# Binding the sheet and helices of endoribonuclease YbeY

A surface that mixes exposed strand backbone, hydrophobic side chains and charged groups poses a difficult problem: a binder must cover the greasy parts while replacing the water it strips from the polar ones. Endoribonuclease YbeY from Rhodospirillales presented such a surface to a 74-residue minibinder. All structures and binding outcomes here were computed, and none was tested by experiment.

Target sequence: MPLRIGIRIDHRPWRDAVADPRGLVRRAVRAALAVAPVPPAGSPEMAVLLADDTLLRQLNNDYRGLDKPTNVLSFTAGDPLLLGDVAIAYETTAAEAAAAGKPLADHLSHLVVHGTLHLLGYDHETTEDAAEMEPLEVRALAALGIADPYQEAA

Starting binder: MKFSKKERKEFRKFLREKIFGKFFPSERAMDRFIDLVEKNPDYVKEISSKKNPTSKEAIKIAQKNLPGFKAKSS

A model of the two together, with the target as the first chain:
């Protein structure tokens, strides 16, 4: 059954800074779903909101009690077919990409993969959780032609 | 528990306004979420005791009462 992905661009600079941002988001979501060991059954639904620091700060405060910027938030619904929502902040994401010397499109793709894996139930709060989630991210990004963001360990 | 047809309609409006409005989920997604709420009567009881809660209040009550309703960061 097809995945339903609702994509909204609530911050105009995304359109200027990233070629085909809707296509990028769709490809990144599908790459994340393709690497998941247990894919969702039926016709899953999720949403991605490309927004700004103002909105994500508000969402971070409303959902997590933290009145500060964040690059990506994932909102699970607790249902196997209603996966939830991912929101991404332009300014923080762009600053991170610049600081890391990587294309904004690549960093955006990583955050979409990351947020999608959260919606599928993966986590990184412990070393064991990260050891499960990070290889999935690397595989999804490799399918998108994007270098391993974690390759700094010896 | 089960919502009447009228209660389901009113609760859908509440959810769009207070919890999901920024994302604007499909009617199917809203129906699935309401089905989840029907399995969690403590949420219904607590949210019904509030007159016109803020989005932050409604979200906090949902996080308390609905397993798996969470926000995660990078």

Each variant was made from the running best and compared with it. Changes always refer to the binder.

## The helical rim and the strand edge

The first variant combined K56Y and F69L. Binder Lys56, in the fourth helix, hydrogen-bonded to target Asn61 and lay against Asp62, while loop residue Phe69 rested on target Tyr63. Carrying both changes, the binder was predicted to attach far less firmly. No reliable bound arrangement emerged, so neither change could be blamed individually.

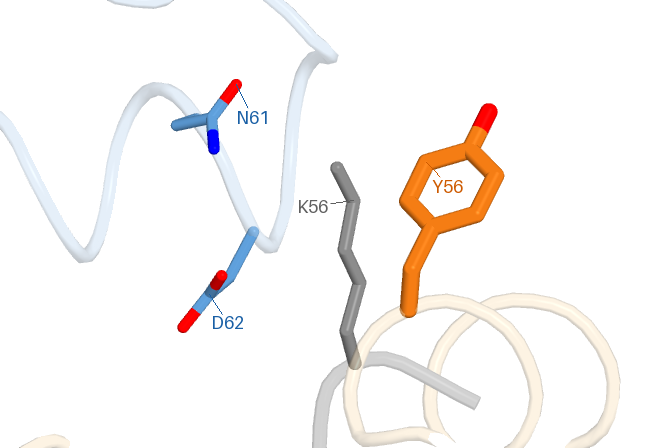
K56Y near target Asn61 and Asp62, with the old side chain gray, the new one orange and target residues blue. These views use one predicted model apiece and draw its polar contacts as dashes; the text goes by what most predictions agree on, which may be fewer bonds.

K72H altered the binder's short strand, where lysine paired its backbone with target Ser74 and leaned on His118. It produced roughly equivalent predicted binding and was not kept. Histidine preserved both contacts and also packed against target Ser74, suggesting that lysine's charge was dispensable.

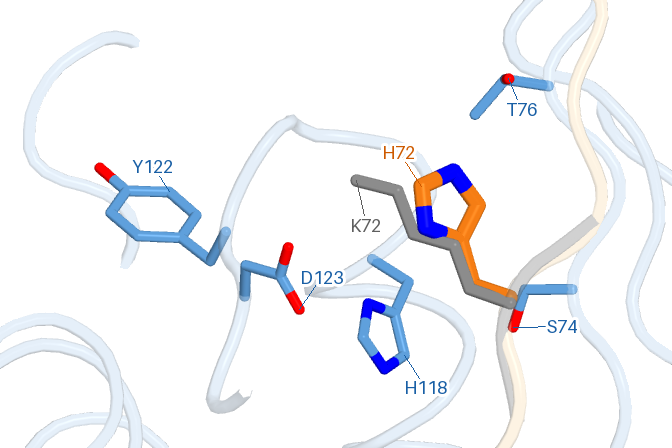
K72H beside target Ser74, His118 and Asp123.

F23Y came with K70R. The binder's loop residue Phe23 touched target Leu49, Phe75, Asp85 and Ala87, and its strand residue Lys70 made backbone hydrogen bonds to target Thr76. By prediction, this was probably a worse binder. Arginine kept those bonds, but tyrosine touched only target Leu49 and Leu55. Its hydroxyl may have fitted the largely hydrophobic site poorly, although the change was not tested alone.

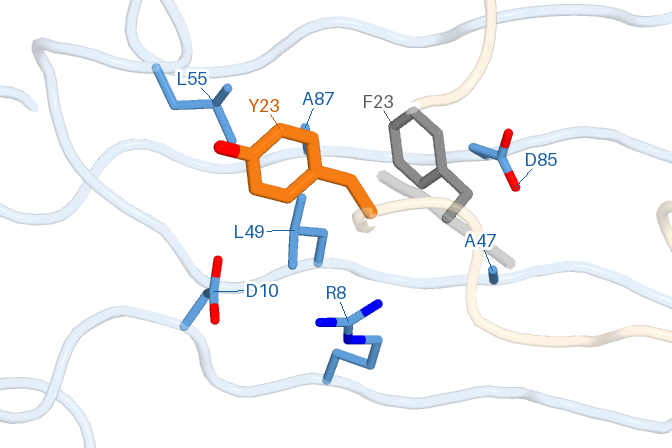
F23Y among target Leu49, Leu55, Asp85 and Ala87.

K56M replaced the lysine that met target Asn61 and Asp62. The computed verdict was an impaired binder. Methionine touched Asn61 but lost the hydrogen bond and the Asp62 contact, suggesting that lysine's charged tip mattered more than its length.

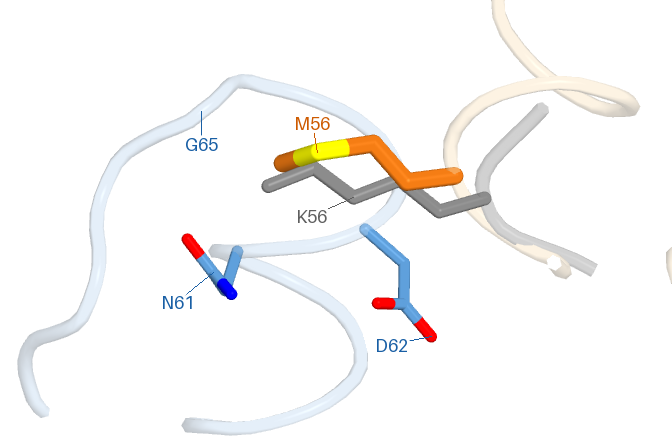
K56M near target Asn61 and Asp62.

S26K removed a loop serine hydrogen-bonded to target Glu45, while K56Y again replaced the partner of target Asn61. With this pair, the binder was expected to hold much less firmly. The new lysine found no stable partner, and tyrosine retained only packing on target Asp62. Losing polar links at two sites was a plausible cause.

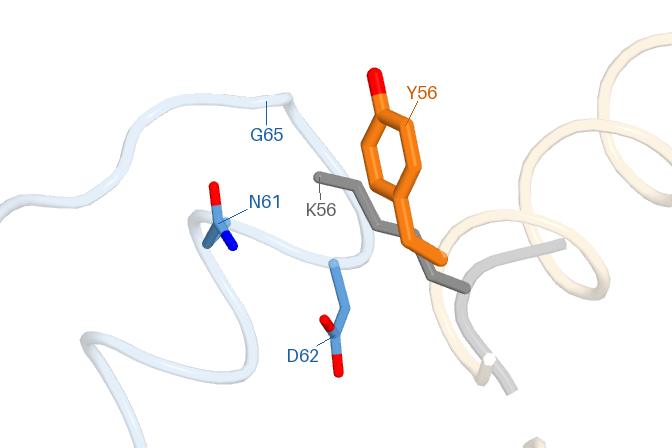
K56Y beside target Asn61 and Asp62.

G68A added a methyl group just before the binder's strand, where glycine made backbone hydrogen bonds to target Thr76 and Gly78. Modelled binding was looser. Alanine pressed against Gly78 and lost that hydrogen bond, probably because the close approach of the backbones left little room for a side chain.

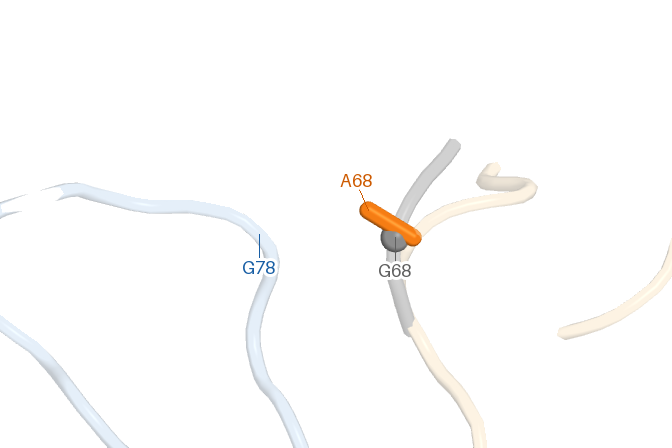
G68A against target Gly78.

## The loops and their neighbouring helices

F24E and S73G changed two binder loops. Phe24 had rested on target Arg8, and the backbone of Ser73 had hydrogen-bonded to target His118 and His124. The models indicated a better binder, which became the running best. Glutamate formed a salt bridge with Arg8, while glycine kept only the His118 bond. The charge pair or glycine's backbone freedom might have helped, but this variant could not distinguish them.

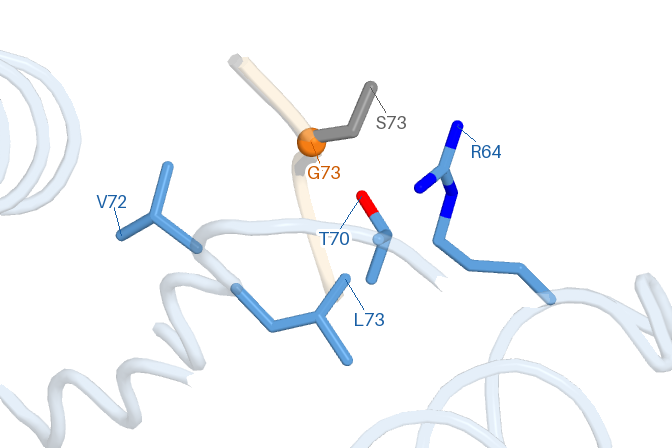
S73G near target Arg64, Thr70, Val72 and Leu73.

R32Y, in the binder's second helix, replaced an arginine lying on target Leu81. The prediction was an impaired binder, even though tyrosine covered both target Leu81 and Leu82. A flexible, positive side chain may have better suited this loop, which also carried target Asp79.

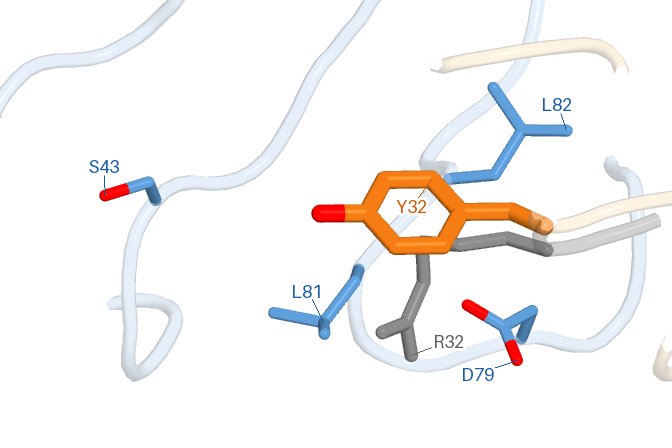
R32Y beside target Asp79, Leu81 and Leu82.

Q63H changed a fourth-helix glutamine that hydrogen-bonded to the backbone of target Tyr63. Carrying histidine, the binder was predicted to attach far less firmly. The bond survived, and although binder Phe23 lost touch with target Leu59, the contacts did not explain so large a penalty.

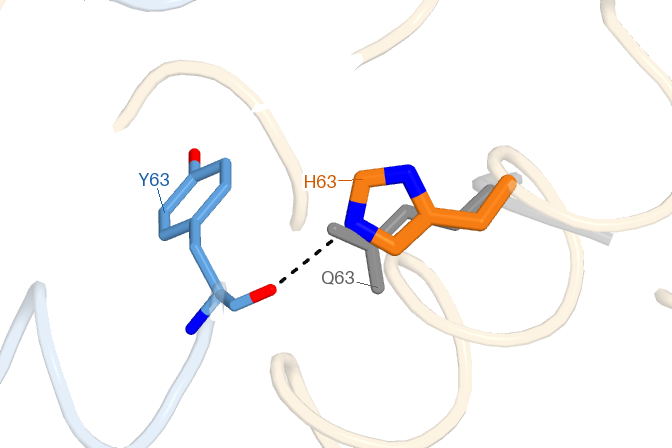
Q63H next to target Tyr63.

K22Q and P67I both fell in loops. Binder Lys22 made a salt bridge with target Asp10 and a backbone hydrogen bond to Arg8, whereas Pro67 only grazed target Ala77 and Gly78. Together they produced much looser predicted binding. Glutamine kept the backbone bond but exchanged Asp10 for target Leu55, and isoleucine scarcely reached the target. Either the lost charge or the loss of proline's rigidity could have been responsible.

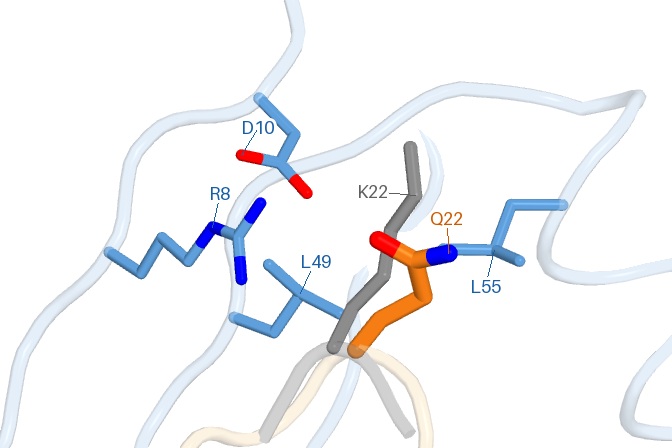
K22Q among target Arg8, Asp10 and Leu55.

L36I was paired with K72Y. Binder Leu36, in the second helix, brushed target Ala77 and Gly78. Lys72, besides its strand pairing, now touched target His118 and formed a salt bridge with Asp123. This was probably a better binder according to the models, and it became the running best. Isoleucine reached target Asp79, while tyrosine kept the pairing and lay across target Thr76, His118 and Asp123. Broader packing may have outweighed the lost salt bridge, with the credit undivided between the changes.

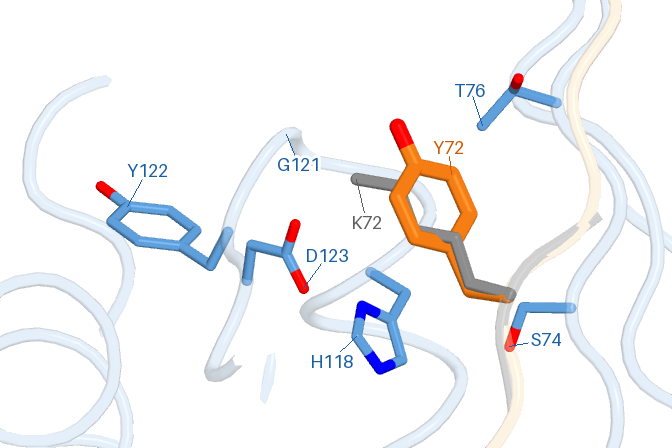
K72Y beside target Ser74, Thr76, His118 and Asp123.

R32N and Q63E replaced the arginine, here touching target Leu81 and salt-bridged to Asp79, and the glutamine bonded to target Tyr63. The computed verdict was a severely impaired binder. Both new residues only skimmed their partners. Asparagine was probably too short, and charged glutamate could not donate a hydrogen bond to a backbone carbonyl.

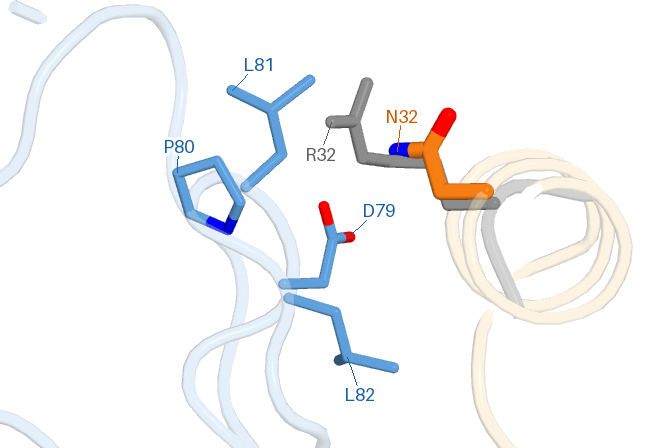
R32N near target Asp79 and Leu81.

## The sheet face and the surroundings of target Tyr63

I59L and A71S came next. The binder's helical Ile59 packed against target Asp62 and Tyr63, and its strand residue Ala71 nestled among target Tyr63, Arg64 and Phe75. Carrying both changes, the binder was expected to attach less firmly. Both positions kept their partners, leaving the cause unclear, though serine may have buried an unpaired hydroxyl.

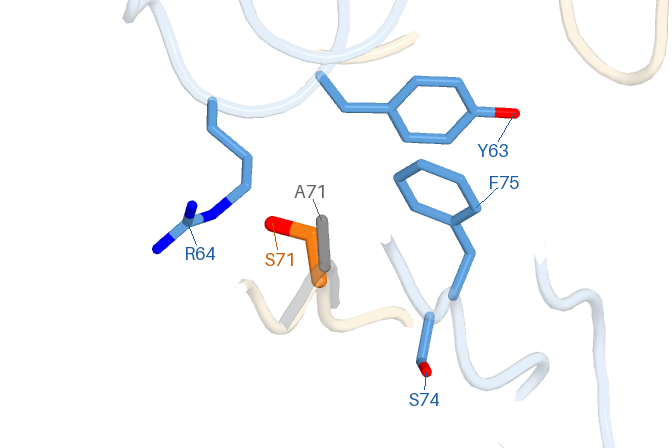
A71S among target Tyr63, Arg64 and Phe75.

P25R replaced a loop proline with no lasting target contact. Predicted binding was about equivalent, and the change was not retained. Arginine gained a salt bridge to target Asp85, but binder Glu24 lost its bridge to target Arg8, so the two effects may have cancelled.

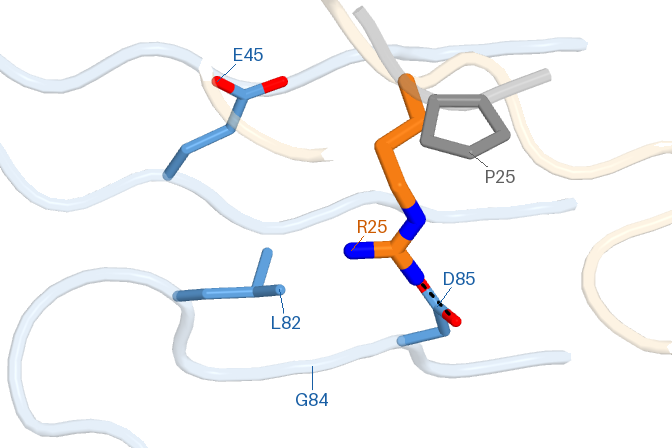
P25R near target Glu45 and Asp85.

I59V and A71V revisited the isoleucine and alanine that both touched target Tyr63. In the models, this was probably a much worse binder. Binder Val59 no longer reached target Asp62, while Val71 kept alanine's neighbours. The first may have been too small, or the second too bulky.

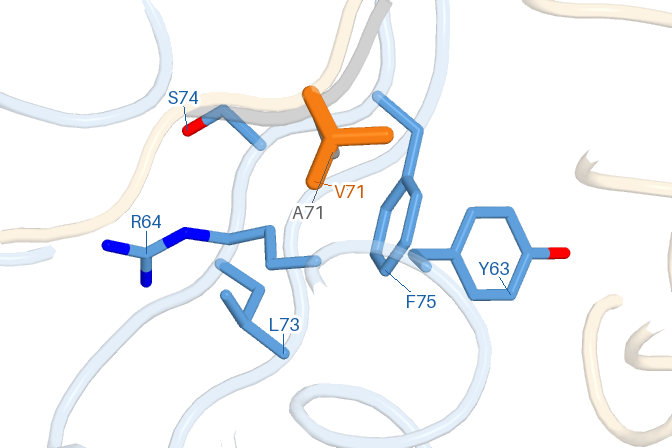
A71V among target Tyr63, Arg64 and Phe75.

E24F restored the original phenylalanine in place of the glutamate paired with target Arg8. The predicted verdict was an improved binder, and it became the running best. The ring now spread over target Gly6, Ile7, Arg8, Ala47, Val48 and Leu49, and neighbouring binder residues shifted their packing. Covering the sheet seemed worth more than an exposed salt bridge. This also hinted that S73G had driven the earlier gain.

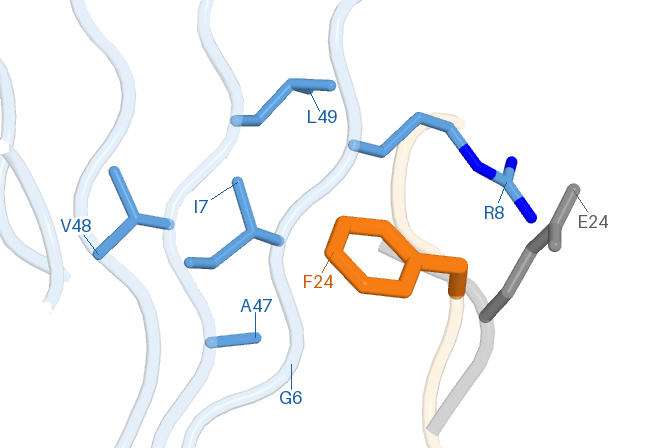
E24F over target Gly6, Ile7, Arg8, Ala47, Val48 and Leu49.

I59M replaced the isoleucine against target Asp62 and Tyr63, while S74K replaced the binder's terminal serine, hydrogen-bonded to target Asn71. With these changes, the binder was predicted to hold far less firmly. Methionine touched only Tyr63, and lysine lost the hydrogen bond, merely brushing target Thr70, Asn71 and Val72. Either loss could have contributed.

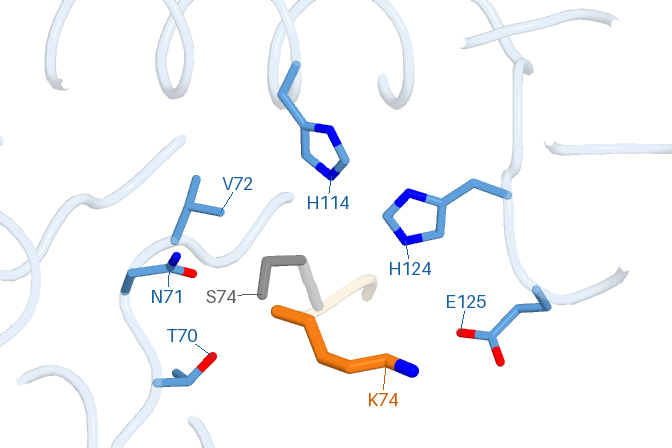
S74K near target Thr70, Asn71 and Val72.

## What the target asks of a binder

The best design overall carried L36I, K72Y and S73G. Its interface was modelled with confidence, and it was predicted to bind far better than the starting design.

Final binder: MKFSKKERKEFRKFLREKIFGKFFPSERAMDRFIDIVEKNPDYVKEISSKKNPTSKEAIKIAQKNLPGFKAYGS

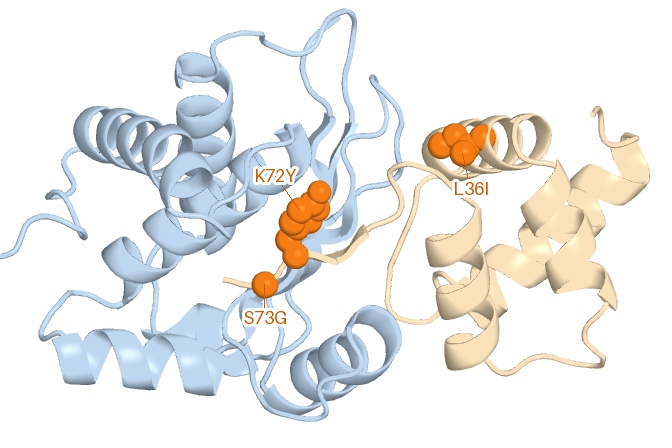
The final complex, with the target pale blue, the binder pale orange and side chains that differ from the start shown as orange spheres.

The predictions favored a binder strand paired with target Ser74 and Thr76, preceded by glycine at binder position 68. Along that strand, they favored a small nonpolar alanine at 71, then tyrosine at 72 and glycine at 73, although the evidence for each came from paired changes. Phenylalanines at binder positions 23 and 24 covered the target's sheet, and isoleucine at 59 fitted against target Asp62 and Tyr63.

Around this core, the models preferred the binder's Lys56 toward target Asn61, Gln63 toward the backbone of target Tyr63, and Arg32 toward target Asp79 and Leu81. Less certainly, they favored small hydrogen-bonding serines at binder positions 26 and 74. They argued against crowding the paired backbones, replacing those polar side chains with rings or nonpolar groups, and trading broad aromatic packing for an exposed salt bridge.